The target is a bacterial reactive intermediate/imine deaminase.

Target sequence: MTPPKIILVPDLPTANPTYNHAVRLGDTIYVSGQIGIDPTTGELVSGGQIAEYQQALRNLETILQAAGSSLQRVVKTTIYMTDVSQLPALNRIYAGFFPLAPPAKTGVEVSRLAVGAKIEIEAIAAAGE

Starting antibody Fv, numbered sequentially along each chain: VH: EVQLVESGGGLVQPKGSLKLSCAASGFSLKAWEMNWVRQAPGKGLEWVARIYAKSFGYVTYYADSVKDRFTISRDDSQSMLYLQMNNLKTEDTAMYYCVRGEFLYWGQGTSVTVSS VL: DIQMTQSPASLSASVGETVTITCRASGNINNNLAWFQQKQGKSPQLLVYNAETLADGVPSRFSGSGSGTQYSLKINSLQPEDFGSYYCQHISISSTTFGGGTKLEIK

The two are predicted to dock like this:
Amino acid sequence: MTPPKIILVPDLPTANPTYNHAVRLGDTIYVSGQIGIDPTTGELVSGGQIAEYQQALRNLETILQAAGSSLQRVVKTTIYMTDVSQLPALNRIYAGFFPLAPPAKTGVEVSRLAVGAKIEIEAIAAAGE
Amino acid sequence: EVQLVESGGGLVQPKGSLKLSCAASGFSLKAWEMNWVRQAPGKGLEWVARIYAKSFGYVTYYADSVKDRFTISRDDSQSMLYLQMNNLKTEDTAMYYCVRGEFLYWGQGTSVTVSS
Amino acid sequence: DIQMTQSPASLSASVGETVTITCRASGNINNNLAWFQQKQGKSPQLLVYNAETLADGVPSRFSGSGSGTQYSLKINSLQPEDFGSYYCQHISISSTTFGGGTKLEIK
């Protein structure tokens, strides 16, 4: 039985040590939900849900790279948004990060997210290139 | 450029006290957990203490060898990390390093000698 | 807490040789292991994290491997600048543990 492997990410702080940015089990990487925190400031980016989504997707890419994977290896995303009326703009941003073979996707509107975030994305990816 | 600069080391007598400082620049200290690591002359690395960011309540942890004698603290507004060392022993003689939480960035260290 | 046992404590090798340093954990650490190089008079530098991922700027002659409780750092084609001390490390929420170190001397 292959044990799970913790993925440390040197470019992202461990702001909450009760979970990891990612865990690998065999050939599968599970990525914790990402919000629009700028890793250099430690604050949510300004610009609302749209700007936060761009930053969360960049944070997701950073984690996948530290895990030896890539956005092209993502098989599933789940997006938690606070304003579904912005979905067309959010879809355009998403398409820029997943332009070729986009993963399976769930999008849902939620009442609130931690830290006052307006959007959060989690992902499941295949390991490797 | 991420930089960590320690200061406050020196010669101190046993049972004395000393406060080390670490000036952080090139990144937002408030986002990061921070550590102190020490190395006695000719010896290996020993972790001393960690302090988490405000988002985890500034929780602190210590190595057993320094627990109840040392206090790690931070001032995020001044981008400073501290180590208050009380009741010093000769075994505390070491180079003390300020280290960011992922252990990628280390300061150059400040030397502490505990001797009569 | 997890204990880290590093071996050998010292090692002599010639330029061009391949050397391996090992680290054993007292319990399963799920590849949460790093390797550091420290040259004399300098601060430690991260070489490998997540057991097998090279830090930026580290030459490809370095590699990490292992799982569970047993881990290794391998240096292929040893160069003169590789002389120094090497440490493994495990991080938990409440502590950090270093191995005892390996002093690598060039013959």

All structures here are computed, and every verdict on binding comes from a prediction rather than a measurement.

The first design makes heavy-chain S28R, replacing a serine that hydrogen-bonds to the backbone of target Thr40 and Thr41 and rests against Thr41. By the model, it is far less likely to bind than the starting baseline. No reliable pose emerges, possibly because arginine is too long for such a close backbone approach.

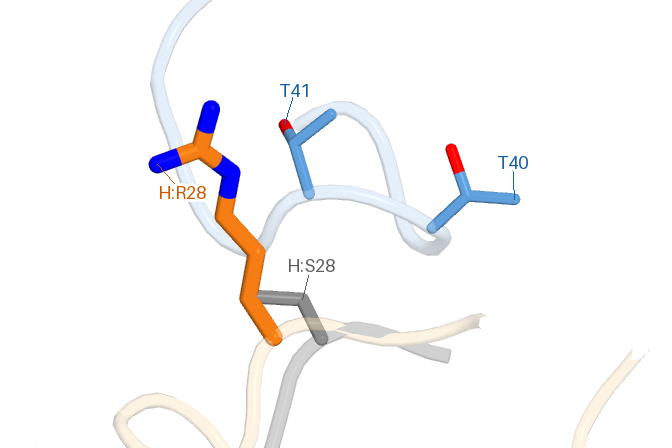
Heavy-chain S28R near target Thr40 and Thr41, with the old side chain gray, the new one orange and target residues blue. Only one of the repeated predictions is pictured each time, with dashes for its possible hydrogen bonds; the text follows the consensus of the predictions, so the two can differ.

Heavy-chain E102W replaces a glutamate lying against target Pro10. The model finds this design more likely to bind, and it becomes the baseline. Trp102 packs against target Leu8 and Thr14 and hydrogen-bonds to the latter, while heavy-chain Leu104 and light-chain Leu46 close onto Pro10. This largely nonpolar patch probably suits an aromatic ring better than a carboxylate.

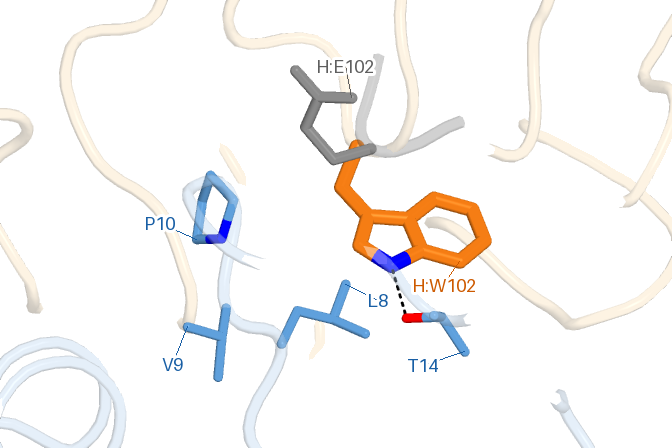
Heavy-chain E102W with target Leu8, Val9, Pro10 and Thr14.

Heavy-chain R100G removes an arginine that only grazes target Pro10. Binding becomes far less likely in the prediction, and the complex cannot be placed with confidence. So slight a contact does not explain this, though the arginine may support the shape of its own loop.

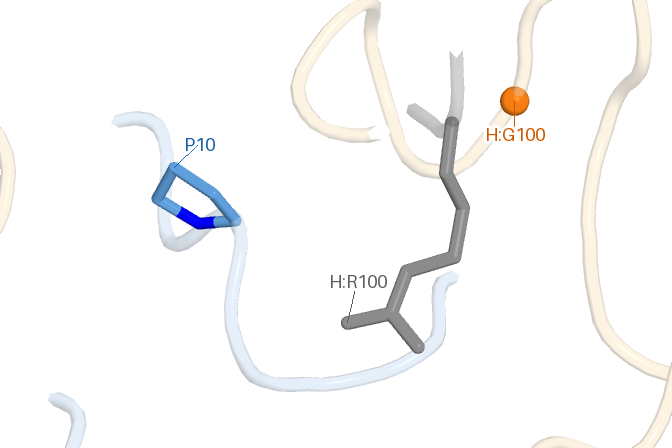
Heavy-chain R100G beside target Pro10.

Next comes heavy-chain S28G + light-chain T53R. The serine sits against target Thr40 and Thr41, and the threonine packs on target Ala66 and hydrogen-bonds to its backbone. The pair is more likely to bind, by the model, and both mutations enter the baseline. Gly28 keeps the backbone bond to Thr40, while Arg53 reaches the backbone of target Gln65 and forms a salt bridge with target Glu129. That longer reach could help, but neither mutation is tested alone.

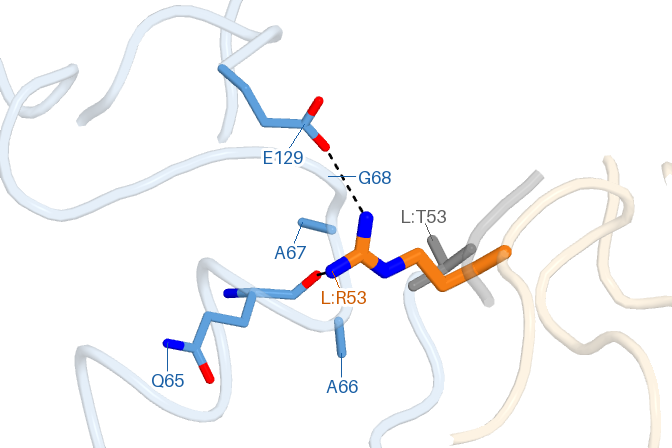
Light-chain T53R with target Gln65, Ala66, Gly68 and Glu129.

In heavy-chain W32Y + S55T + R100H, the tryptophan covers target Asp11, Leu12 and Pro13, the serine bonds to the backbone of target Ala15, and the arginine skims target Pro10. The model considers this design far less likely to bind. Thr55 and His100 keep their predecessors' contacts, but Tyr32 trades Asp11 for the backbone of target Pro39, and heavy-chain Glu33 loses part of its hold on target Thr14. Either the smaller ring or the loss of Arg100 could be responsible.

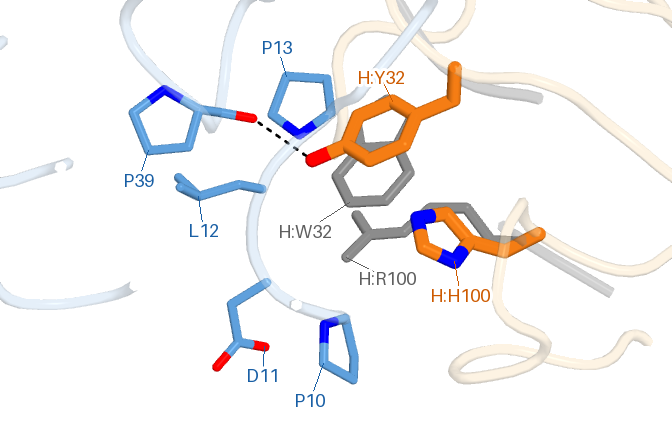
Heavy-chain W32Y + R100H with target Pro10 through Pro13 and Pro39.

Heavy-chain W32L + light-chain R53T changes the same tryptophan and gives up the arginine that reaches target Gln65 and Glu129. Compared with the baseline, binding is predicted to be less likely. Leu32 retains only target Pro13, and Thr53 scarcely meets target Ala66. Both sites lose contact, so the cost cannot be assigned to one.

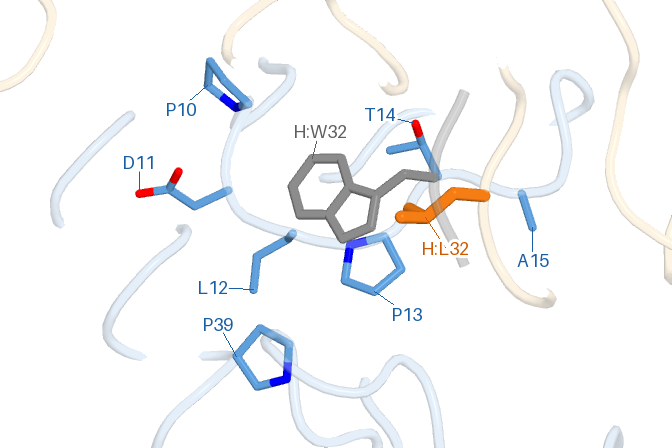
Heavy-chain W32L with target Pro10 through Ala15 and Pro39.

Heavy-chain W32F + light-chain N32F + Y49L alters the tryptophan over target Asp11 to Pro13, an asparagine brushing target Leu8, and a framework tyrosine packed on target Pro10 and Ala66. By the model this is far less likely to bind, with no dependable pose. Shrinking the two aromatics may leave gaps, or the new light-chain phenylalanine may crowd the interface.

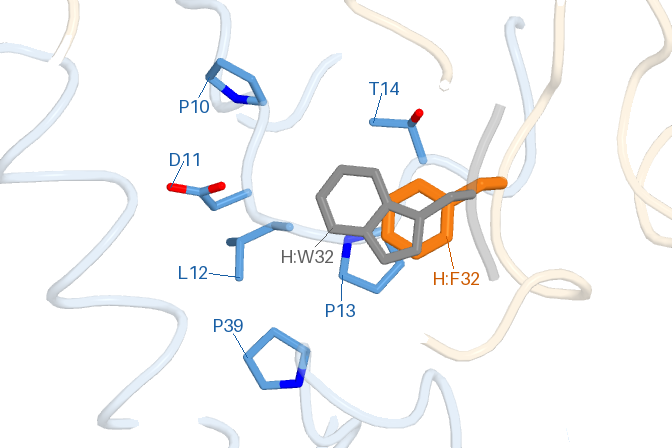
Heavy-chain W32F with target Pro10 through Thr14 and Pro39.

Heavy-chain Y52W enlarges a ring that rests on target Pro17. The design is more likely to bind in the model and takes over as the baseline. Trp52 keeps Pro17 and extends across target Thr14 and Ala15, whose small side chains presumably leave room for a broad, flat indole.

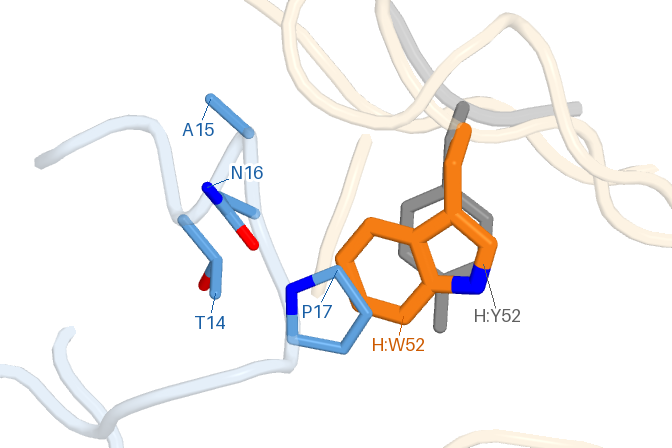
Heavy-chain Y52W with target Thr14, Ala15, Asn16 and Pro17.

Heavy-chain S55A removes the hydroxyl that bonds to the backbone of target Ala15. The predicted chance of binding is essentially unchanged, and the baseline keeps serine. Ala55 makes only glancing contact with Ala15 and Asn16, suggesting that the hydrogen bond is worth little more than one to water.

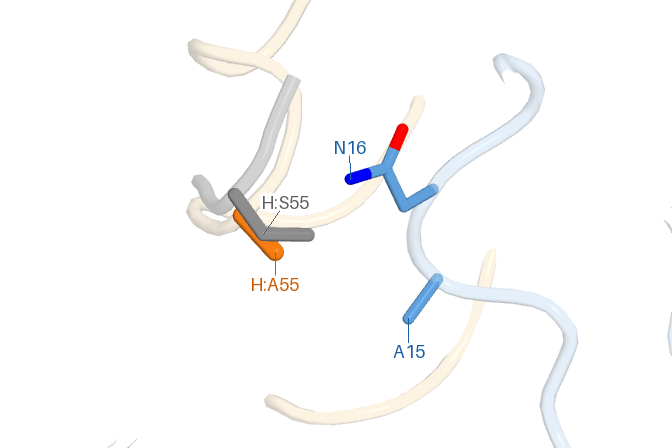
Heavy-chain S55A with target Ala15 and Asn16.

Heavy-chain G28Y adds a ring where glycine makes a backbone bond to target Thr40. This leaves the design less likely to bind, by the model. Tyr28 keeps the bond and adds packing on target Thr41, so the contacts do not explain the decline. Together with the arginine result, it suggests that this position prefers a small residue.

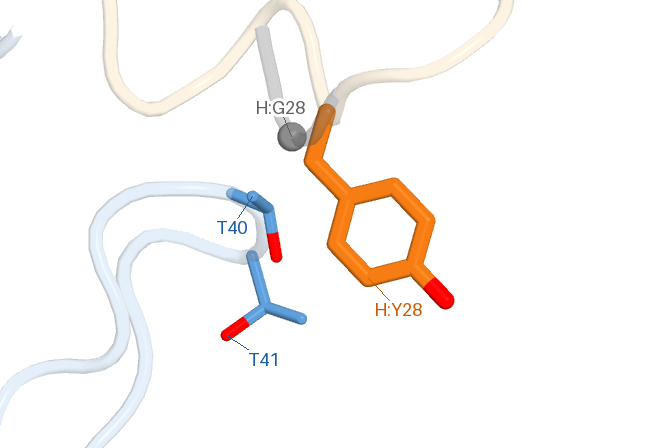
Heavy-chain G28Y with target Thr40 and Thr41.

Heavy-chain F27N + A53R + light-chain I93D replaces a phenylalanine at the fringe of target Thr40, an alanine against target Ala15 and an isoleucine on target Pro17. The model judges binding far less likely and finds no convincing arrangement. Charges at two nonpolar contacts may be costly, as may losing a phenylalanine that commonly anchors this antibody loop.

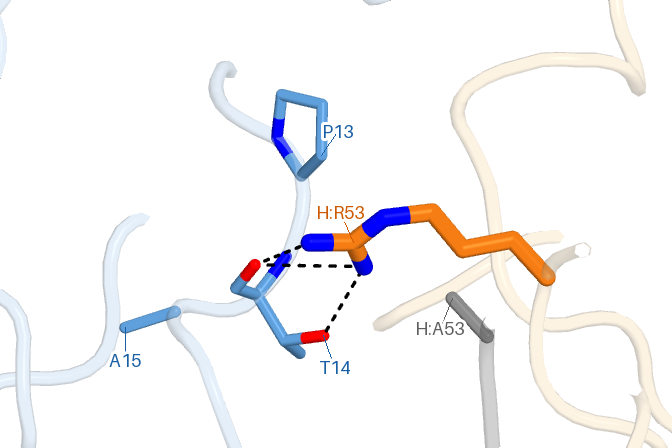
Heavy-chain A53R with target Pro13, Thr14 and Ala15.

Light-chain N31E puts an acid where asparagine lies against target Lys5. Binding is more likely by the model, so Glu31 joins the baseline. It keeps the packing and forms salt bridges with target Lys5 and Arg24, while light-chain Asn50 and Glu52 also pick up polar contacts with Lys5. Complementing this positive patch is the likely benefit.

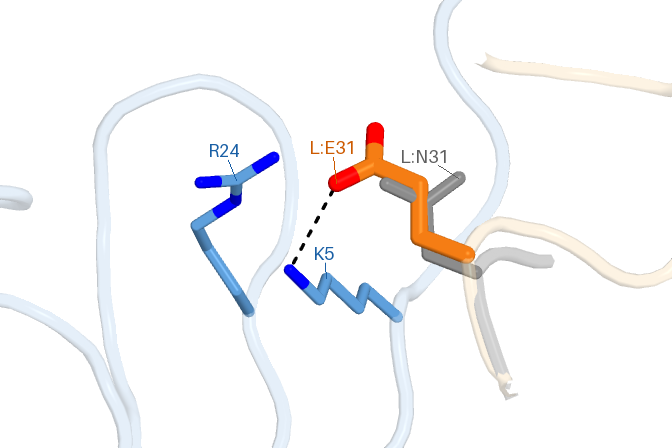
Light-chain N31E with target Lys5 and Arg24.

Heavy-chain W52Q + light-chain E31D changes the indole spanning target Thr14 to Pro17 and shortens the acid paired with target Lys5 and Arg24. The resulting design is far less likely to bind, the model says. Gln52 hardly reaches Pro17 and neighbouring contacts with target Pro13 and Ala15 disappear, while Asp31 keeps Lys5 but misses Arg24. The lost aromatic packing looks the larger problem, though it is not isolated.

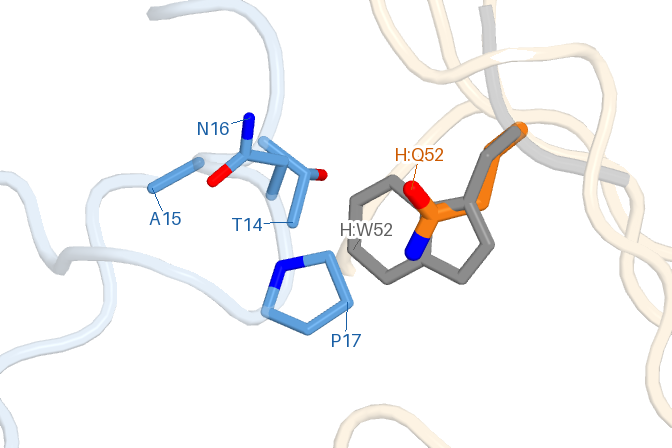
Heavy-chain W52Q with target Thr14 through Pro17.

Heavy-chain G26R + light-chain E31V + D56L involves a glycine at the edge of target Thr40, the same salt-bridging glutamate, and an aspartate close to the like charge of target Asp11. In the model, the combination is less likely to bind. Arg26 gains nothing, Leu56 has no lasting target contact, and Val31 packs on target Lys5 without a salt bridge. Any relief of repulsion may be outweighed by the lost charge pairing.

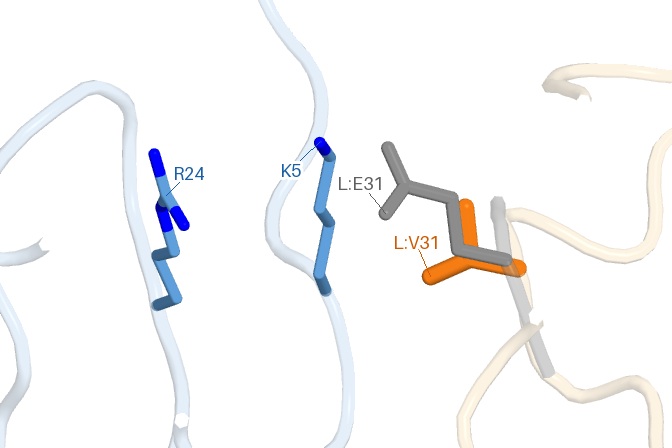
Light-chain E31V with target Lys5 and Arg24.

Light-chain N32T swaps the asparagine that brushes target Leu8. It is about as likely to bind as the baseline, by the model, and is not kept. Thr32 grazes target Ile6 instead. Light-chain Glu31 loses its bridge to target Arg24, hinting that this particular pairing is dispensable.

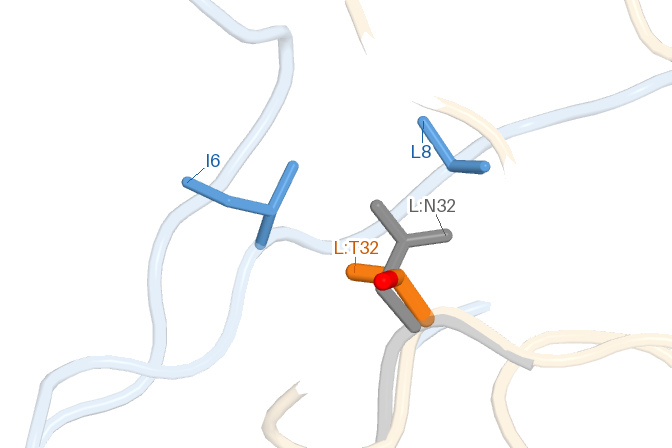
Light-chain N32T with target Ile6 and Leu8.

Heavy-chain E33Q + A53T + light-chain I93P replaces a glutamate hydrogen-bonded to target Thr14 and Ala15, the alanine against Ala15, and the isoleucine on target Pro17. The model makes this design more likely to bind, and all three mutations are kept. Gln33 has only faint contact with Thr14, but Thr53 both packs on Ala15 and bonds to its backbone, and Pro93 still meets Pro17. The new bond, the removal of a charge from the interface or a stiffer light-chain loop could each contribute.

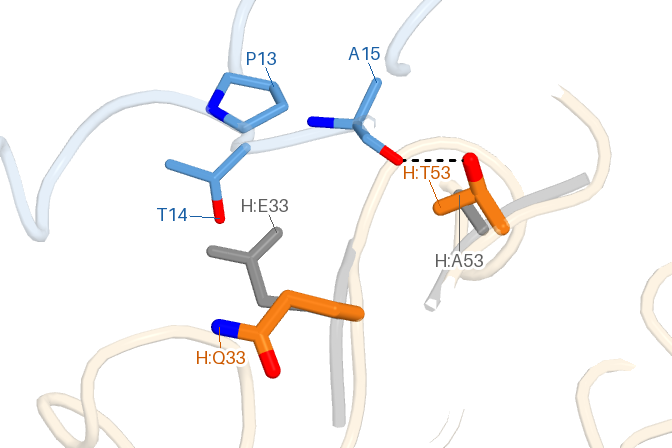
Heavy-chain E33Q + A53T with target Pro13, Thr14 and Ala15.

This design is the best overall, with a confidently modelled interface, and is predicted to be far more likely to bind than the start. It carries heavy-chain S28G + E33Q + Y52W + A53T + E102W and light-chain N31E + T53R + I93P.

Final sequence: VH: EVQLVESGGGLVQPKGSLKLSCAASGFGLKAWQMNWVRQAPGKGLEWVARIWTKSFGYVTYYADSVKDRFTISRDDSQSMLYLQMNNLKTEDTAMYYCVRGWFLYWGQGTSVTVSS VL: DIQMTQSPASLSASVGETVTITCRASGNINENLAWFQQKQGKSPQLLVYNAERLADGVPSRFSGSGSGTQYSLKINSLQPEDFGSYYCQHISPSSTTFGGGTKLEIK

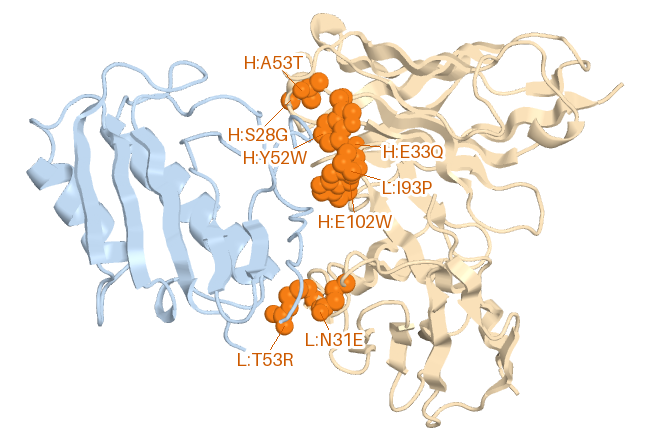
The whole final complex, with the target pale blue, the binder pale orange and side chains that differ from the start as orange spheres.

The predictions favor broad aromatic coverage of the target's loop from Leu8 to Pro17. That means heavy-chain tryptophans at 102 against Leu8 and Thr14, at 52 along Thr14 to Pro17, and, on less direct evidence, at 32 over Leu12 and Pro13. Around them, the model prefers light-chain Glu31 facing target Lys5 and a small residue at heavy-chain 28, whose backbone meets target Thr40. Heavy-chain Thr53 at target Ala15, light-chain Pro93 at target Pro17 and light-chain Arg53, which ends up packed on target Ala66 and Gly68, are supported only in combination.

Heavy-chain 55 and light-chain 32 appear to tolerate modest changes. The predictions argue against bulk at heavy-chain 28, against replacing heavy-chain Arg100 despite its slight contact and, more tentatively, against shrinking the interface aromatics or adding charge at the nonpolar contacts with target Ala15 and Pro17.